Interviewer: The target is the host attachment protein from Lysobacter, possibly just one domain of it: MKTWILVADEAHARLFESERLDGELSEVADFVHPEAHHADRGHRDRLPRAHQSVGSARHGIEPRTSTEEKVTREFAAELSEFLNEARVAHRYDHLVLMAAPAFLGSVRSELDPQVARMVTHALDKQITDASVDRIRDELRHLH

The starting antibody Fv, numbered sequentially along each chain, is: VH: QVQLKESGPGLVAPSQSLSITCTVSGFSFLLTKIHWVRQPPGKGLEWLGVISFLGDTEYNSALMSRLSINRDNSKSQVFLKLNSLQTDDTAIYYCARKMVRRPHYLKYWGQGTLVTVSA VL: DIQMTQSPASLSASVGETVTITCRASENIGRILAWYQHKQGKSPQLLVYNADTLEEGVPSRFSGSGSGTQFSLKINSLQPEDFGSYYCQHGSTPPWTFGGGTKLEIK

In silico complex, binder last:
């Protein structure tokens, strides 16, 4: 029984494979979404990070433009298409999703119904840059 | 923006092999299929094949014994190789990519590269 | 393999005329058909997908229709930039195939 673990946000997705959730993780893929990383060419004057990390529990600065929203939706759609192709190819039996809250919603809304049925857990975790050990720790709590 | 660019050998002798590189930028190359299409001089478009992110391929039935498609994800590149060249393999070669959410239709095309097979 | 039969092979028309190009599939492909414009020296450009849906940016004088095995592309009020070649393509099961093309020339 193979489980795939997708750890993602609007700019980056990492994909892992495991036979058991408490076992070893093998990295299958590392996706970088160039448009999301370079959406704002003038990024040096981006909003202060301190206000976003301390004062706002709901959100930082939302993407305002329809272009940024479209790019994010396209990334979620491409991930969904990839997961469905992999399902047809019998590459996994179960799927765990770990994504930043808003992006998790986008990915789930784009999933083919048959892929959605294979999702055993969906977690609001912004840990795309986390170590494999941290990701494994999160998986252990799913028991 | 999605961009594709083909780079090929230009002139090749019969019985040799051609190799064409498609370089992709501006979108998540790793999540998409890349198609190959050619057009011989004075003739129509001919679909050659496709490669998925996972490396799965489908080929034009008439060419499958001579054709291979491979990819290098670290360089965002896809390679077309055609062996045992004949003069009727002279064509403009294109790489192309599907529409988002519409996998049956080719929206993004490279500019094409001419390969001439002659002695 | 699915064969795509396109007609006519060539067509002469004047600016302002309306033209129709047809495409027949050798078996039922539902609505999984595209139309492309291909001008010499340029890459193919998607005009219509899903038989009747215009791609973004394509002028409304273009229209597609059909389903099953019979399909048409209609160009109303032909403009100078519309001259070139047109291809239908099925995207059903591999191998994908294109029609033989229609060369649209100015009269």

Designer: All structures and outcomes here are computed, not measured.

Interviewer: What does heavy-chain K98S do?

Designer: It is predicted to be deleterious. In the starting design, this CDR-H3 lysine forms a salt bridge with E81 on a target helix. Serine is short and uncharged, and the variant cannot be placed reliably on the target, suggesting that the charge pair matters. K98 stays.

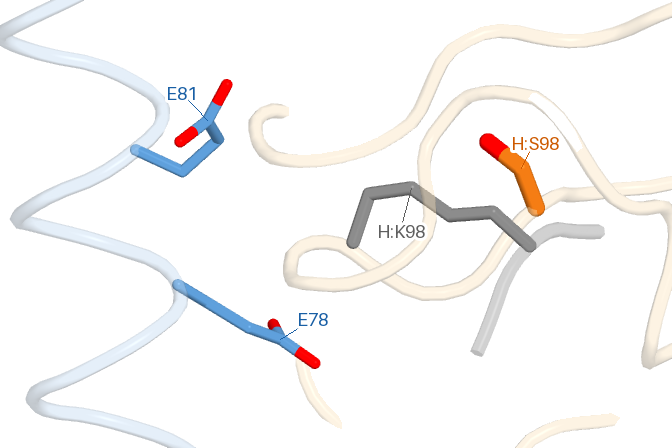
Heavy-chain K98S near target E78 and E81, with the old side chain gray, the new one orange and target residues blue. The close-ups each come from a single predicted structure, whose polar contacts are dashed; the text counts only contacts that most of the models share.

Interviewer: And heavy-chain F53Y, in CDR-H2?

Designer: That swap is predicted to be neutral. Phenylalanine lies against target A29, F31 and F82, while tyrosine keeps only F82. Losing the other contacts at no apparent cost hints that they contribute little. The starting design remains the current lead.

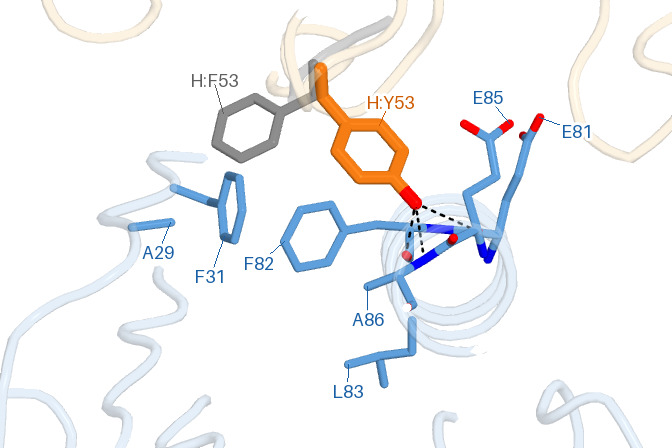
Heavy-chain F53Y with target residues including A29, F31 and F82.

Interviewer: How about heavy-chain T32H?

Designer: The prediction is beneficial. This CDR-H1 threonine has no consistent contact, whereas histidine rests against target E78 and hydrogen-bonds to it. That seems to outweigh losing the salt bridge from heavy-chain R97 to E78 and a backbone hydrogen bond from heavy-chain Q1 to target E35. This variant becomes the current lead.

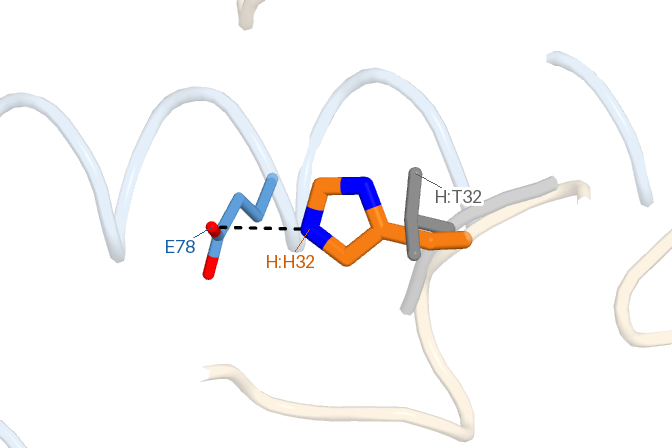
Heavy-chain T32H beside target E78.

Interviewer: What happens with heavy-chain S28N+L31Y+L54I?

Designer: Together they are predicted to be strongly deleterious. In the current lead, S28 hydrogen-bonds to the target's V32 backbone, L54 touches target R91, and L31 nestles among target F31, F75, E78, L79 and F82. The variant has no dependable pose. Tyrosine may crowd that mostly hydrophobic pocket, but I cannot separate the swaps, and none is kept.

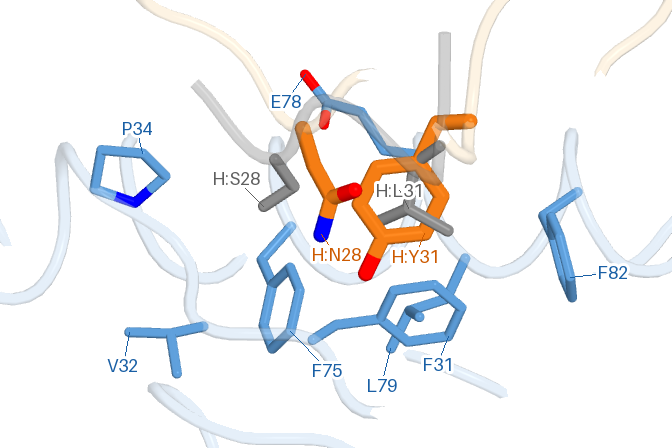
Heavy-chain L31Y and S28N among target F31, V32, F75, L79 and F82.

Interviewer: And heavy-chain L30K+F53A?

Designer: This pair is predicted to be strongly beneficial and becomes the current lead. Leucine 30 only contacts F31 on a target strand. Lysine keeps that contact and adds a salt bridge and a hydrogen bond to the side chain and backbone of target D30, respectively. Alanine 53 still meets target F82, which heavy-chain L54 now reaches too. Charge pairing and extra room could both help, though neither swap is isolated.

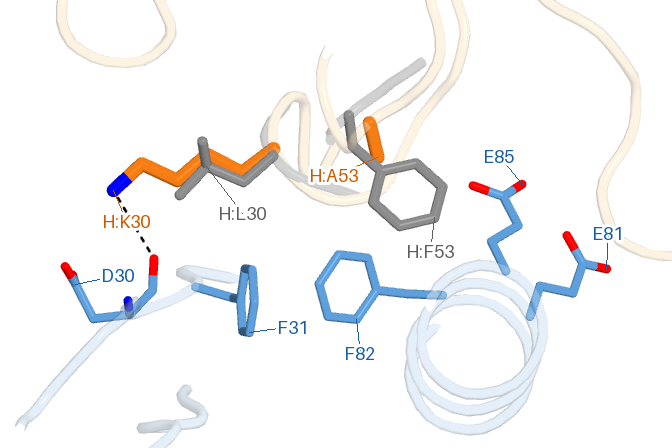
Heavy-chain L30K and F53A with target D30, F31, F82 and their neighbours.

Interviewer: What about heavy-chain L31G+K98S?

Designer: A strongly deleterious effect is predicted, with no trustworthy pose. Glycine removes the side chain filling the pocket between target F31, F75, L79 and F82, and serine removes the charge paired with target E81. K98S is already unfavorable alone, so glycine's share is uncertain. Both are dropped.

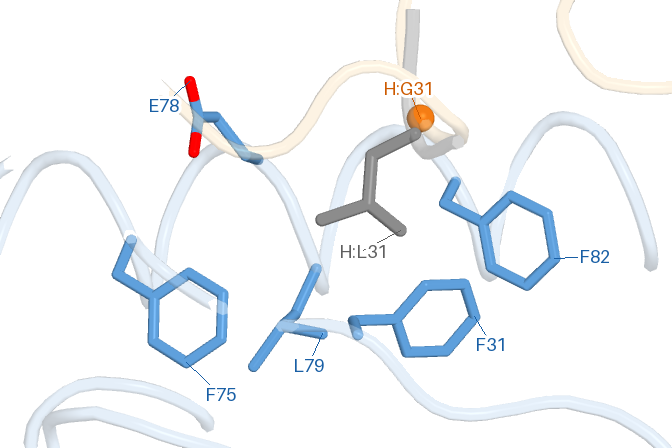
Heavy-chain L31G laid onto the earlier design's pose, with target F31, F75, E78, L79 and F82.

Interviewer: How does heavy-chain R101N fare?

Designer: It is predicted to be deleterious. The CDR-H3 arginine lies along target A77 and forms a salt bridge with target E110, while its backbone hydrogen-bonds to target E81. Asparagine retains the backbone bond but loses A77 and offers E110 only a hydrogen bond. Length and positive charge both seem useful, so R101 stays.

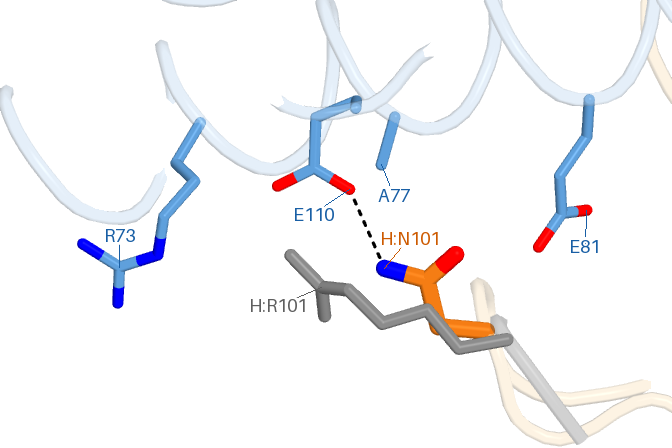
Heavy-chain R101N with target R73, A77, E81 and E110.

Interviewer: And heavy-chain F27Y+S28A+L54F?

Designer: The combination is predicted to be strongly deleterious and is set aside. Position 27 goes from grazing target P34 to contacting it and hydrogen-bonding to target H33. Phenylalanine 54 adds target W4 and a backbone hydrogen bond to target R91, which also pairs with heavy-chain D56. However, alanine 28 gives up serine's hydrogen bonds to target V32 and H33, heavy-chain K30 loses its salt bridge, and heavy-chain L31 loses target F75. The gains may come at the price of unseating CDR-H1.

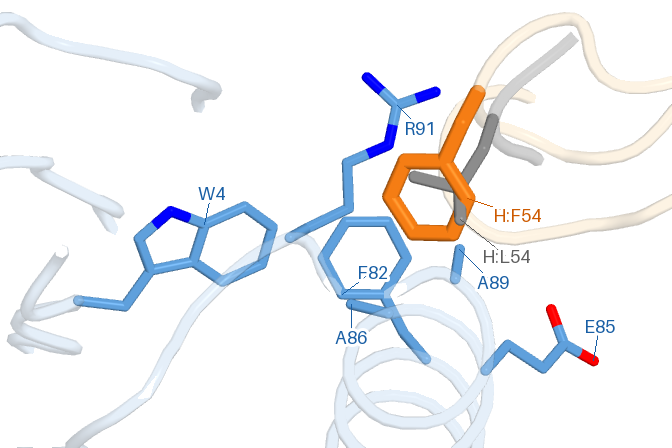
Heavy-chain L54F with target W4, F82, E85, A86, A89 and R91.

Interviewer: What does heavy-chain K30W do?

Designer: It too is predicted to be strongly deleterious. Tryptophan covers target A29 and F31 but loses both of lysine's bonds to target D30, and heavy-chain L31 again slips from target F75. Aromatic bulk appears a poor substitute for charge pairing here. K30 stays.

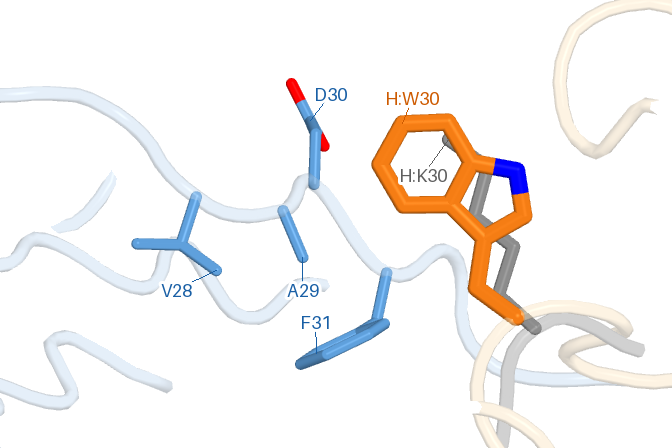
Heavy-chain K30W against target V28, A29, D30 and F31.

Interviewer: How about heavy-chain S28G+K33R+R101E?

Designer: The prediction is strongly deleterious, leaving the current lead in place. No reliable complex emerges. Glycine removes the hydroxyl near target V32 and H33, while the original K33 only brushes target E85. Glutamate 101 would put a negative charge near target E81 and E110, so repulsion is plausible, though unproven in a combined variant.

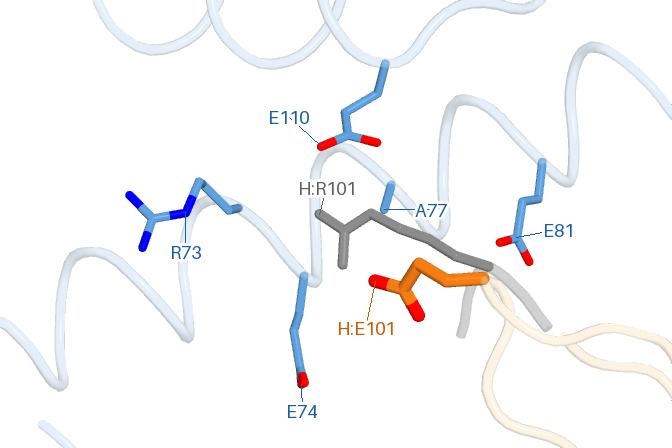
Heavy-chain R101E laid onto the earlier design's pose, with target R73, E74, A77, E81 and E110.

Interviewer: And heavy-chain G26S+A53V+L54N?

Designer: These swaps are predicted to be strongly deleterious, and none is carried forward. G26 skims target P34 and E35, A53 meets target F82, and L54 rests on target F82, E85, A86 and R91. Polar asparagine may suit that partly hydrophobic surface poorly, but the variant's placement is too uncertain to assign blame.

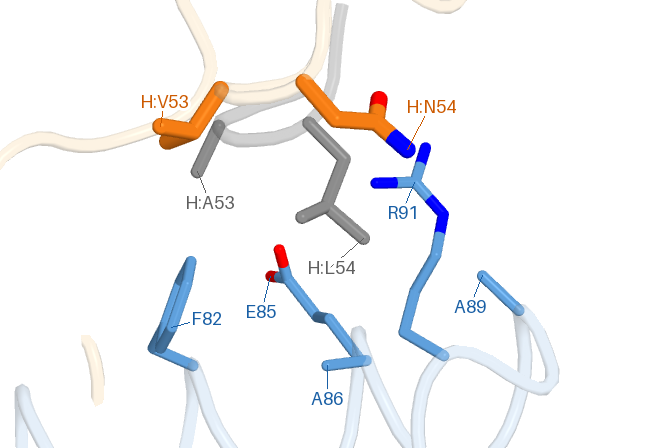
Heavy-chain L54N and A53V laid onto the earlier design's pose, with target F82, E85, A86, A89 and R91.

Interviewer: What comes of heavy-chain K30R+V100I+R101P?

Designer: That set is also predicted to be strongly deleterious and is discarded, with no convincing pose. Arginine preserves the charge facing target D30, and isoleucine slightly enlarges the valine resting on target E78. Proline can neither pair with target E110 nor donate a backbone hydrogen bond to target E81. It is the likeliest cause, but the milder swaps are not cleared.

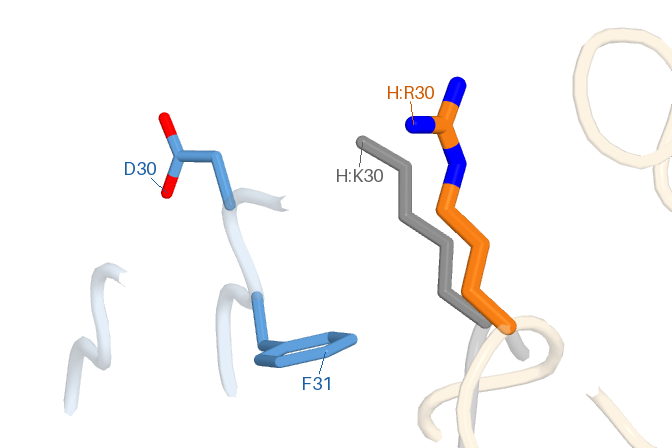
Heavy-chain K30R beside target D30 and F31.

Interviewer: And heavy-chain S28T+T57P+P103K?

Designer: This variant is predicted to be beneficial and becomes the current lead. Threonine 28 keeps serine's hydrogen bond to the target's V32 backbone, loses the one to target H33, and adds close contact with target F31 and V32, plausibly through its extra methyl. Positions 57 and 103 have no consistent target contact before or after, so contacts cannot explain any part they play.

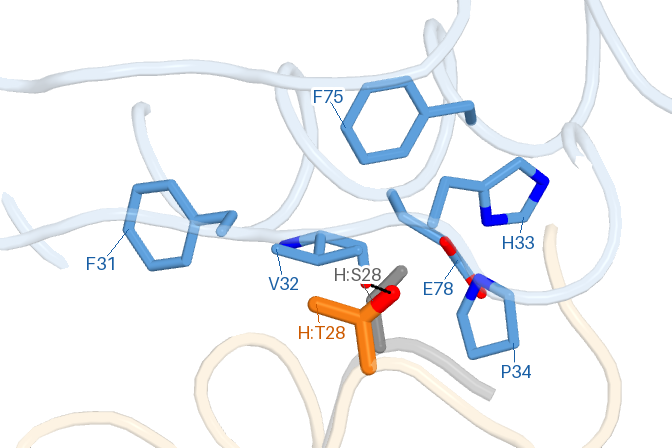
Heavy-chain S28T with target F31, V32, H33 and nearby residues.

Interviewer: What about heavy-chain L54Y alone?

Designer: It is predicted to be strongly deleterious. Tyrosine keeps leucine's partners and adds hydrogen bonds to the backbone of target F82 and A86. Elsewhere, heavy-chain Q1 regains its bond to target E35, while heavy-chain R101 loses one to the target's R73 backbone. The contacts do not explain so large a drop, though the ring may shift the fit. L54 stays.

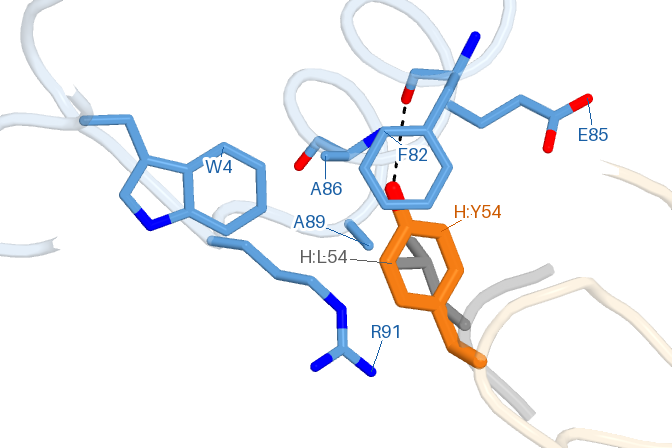
Heavy-chain L54Y with target W4, F82, E85, A86, A89 and R91.

Interviewer: And heavy-chain S52Y+A53Y+L54Y?

Designer: Strongly deleterious is again the prediction, so the current lead stands. Position 52 only grazes target E85 either way. Tyrosine 53 contacts target F82 and E85 but loses alanine's backbone hydrogen bond to E85, and tyrosine 54 retains only target R91. Heavy-chain R101 again loses its bond to target R73. Crowding is plausible, although L54Y alone could account for the decline.

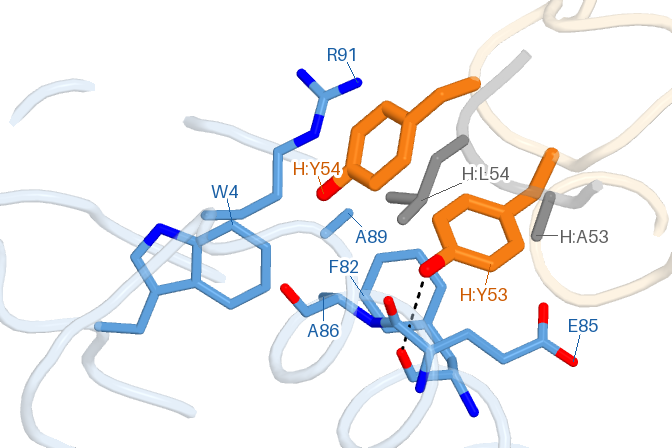
Heavy-chain L54Y and A53Y with target F82, E85, A86, R91 and their neighbours.

Interviewer: Which design is best overall?

Designer: The one carrying heavy-chain S28T+L30K+T32H+F53A+T57P+P103K, with the light-chain sequence unchanged. It is predicted to bind far better than the start, with a confidently modelled interface. Its sequence is: VH: QVQLKESGPGLVAPSQSLSITCTVSGFTFKLHKIHWVRQPPGKGLEWLGVISALGDPEYNSALMSRLSINRDNSKSQVFLKLNSLQTDDTAIYYCARKMVRRKHYLKYWGQGTLVTVSA VL: DIQMTQSPASLSASVGETVTITCRASENIGRILAWYQHKQGKSPQLLVYNADTLEEGVPSRFSGSGSGTQFSLKINSLQPEDFGSYYCQHGSTPPWTFGGGTKLEIK

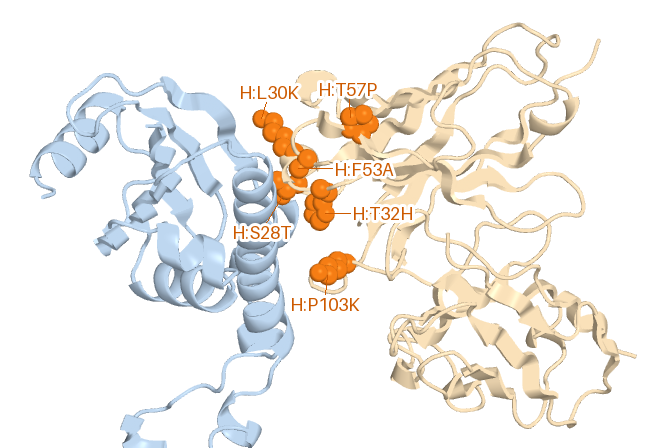
The final complex, with the target pale blue, the binder pale orange and side chains that differ from the start as orange spheres.

Interviewer: So what does this target want from a binder?

Designer: The predictions favor heavy-chain loops that cover a hydrophobic patch and pair with the acids around it. Leucine 31 fills the pocket formed by target F31, F75, L79 and F82, and leucine 54 lies against target F82 and A86. Heavy-chain K30, K98 and R101 bring long, positive side chains to target D30, E81 and E110, respectively. Histidine 32 hydrogen-bonds to target E78, and threonine 28 to the target's V32 backbone. Alanine suffices at heavy-chain 53, while heavy-chain V100 rests on target E74 and E78, and heavy-chain D56 pairs with target R91.

The predictions disfavor short, uncharged residues at heavy-chain 98 and 101, tryptophan at 30 and tyrosine at 54. Replacing leucine 31 also looks risky, although that evidence comes only from combined swaps. Extra contacts are no guarantee of a better prediction, especially when existing ones are disturbed.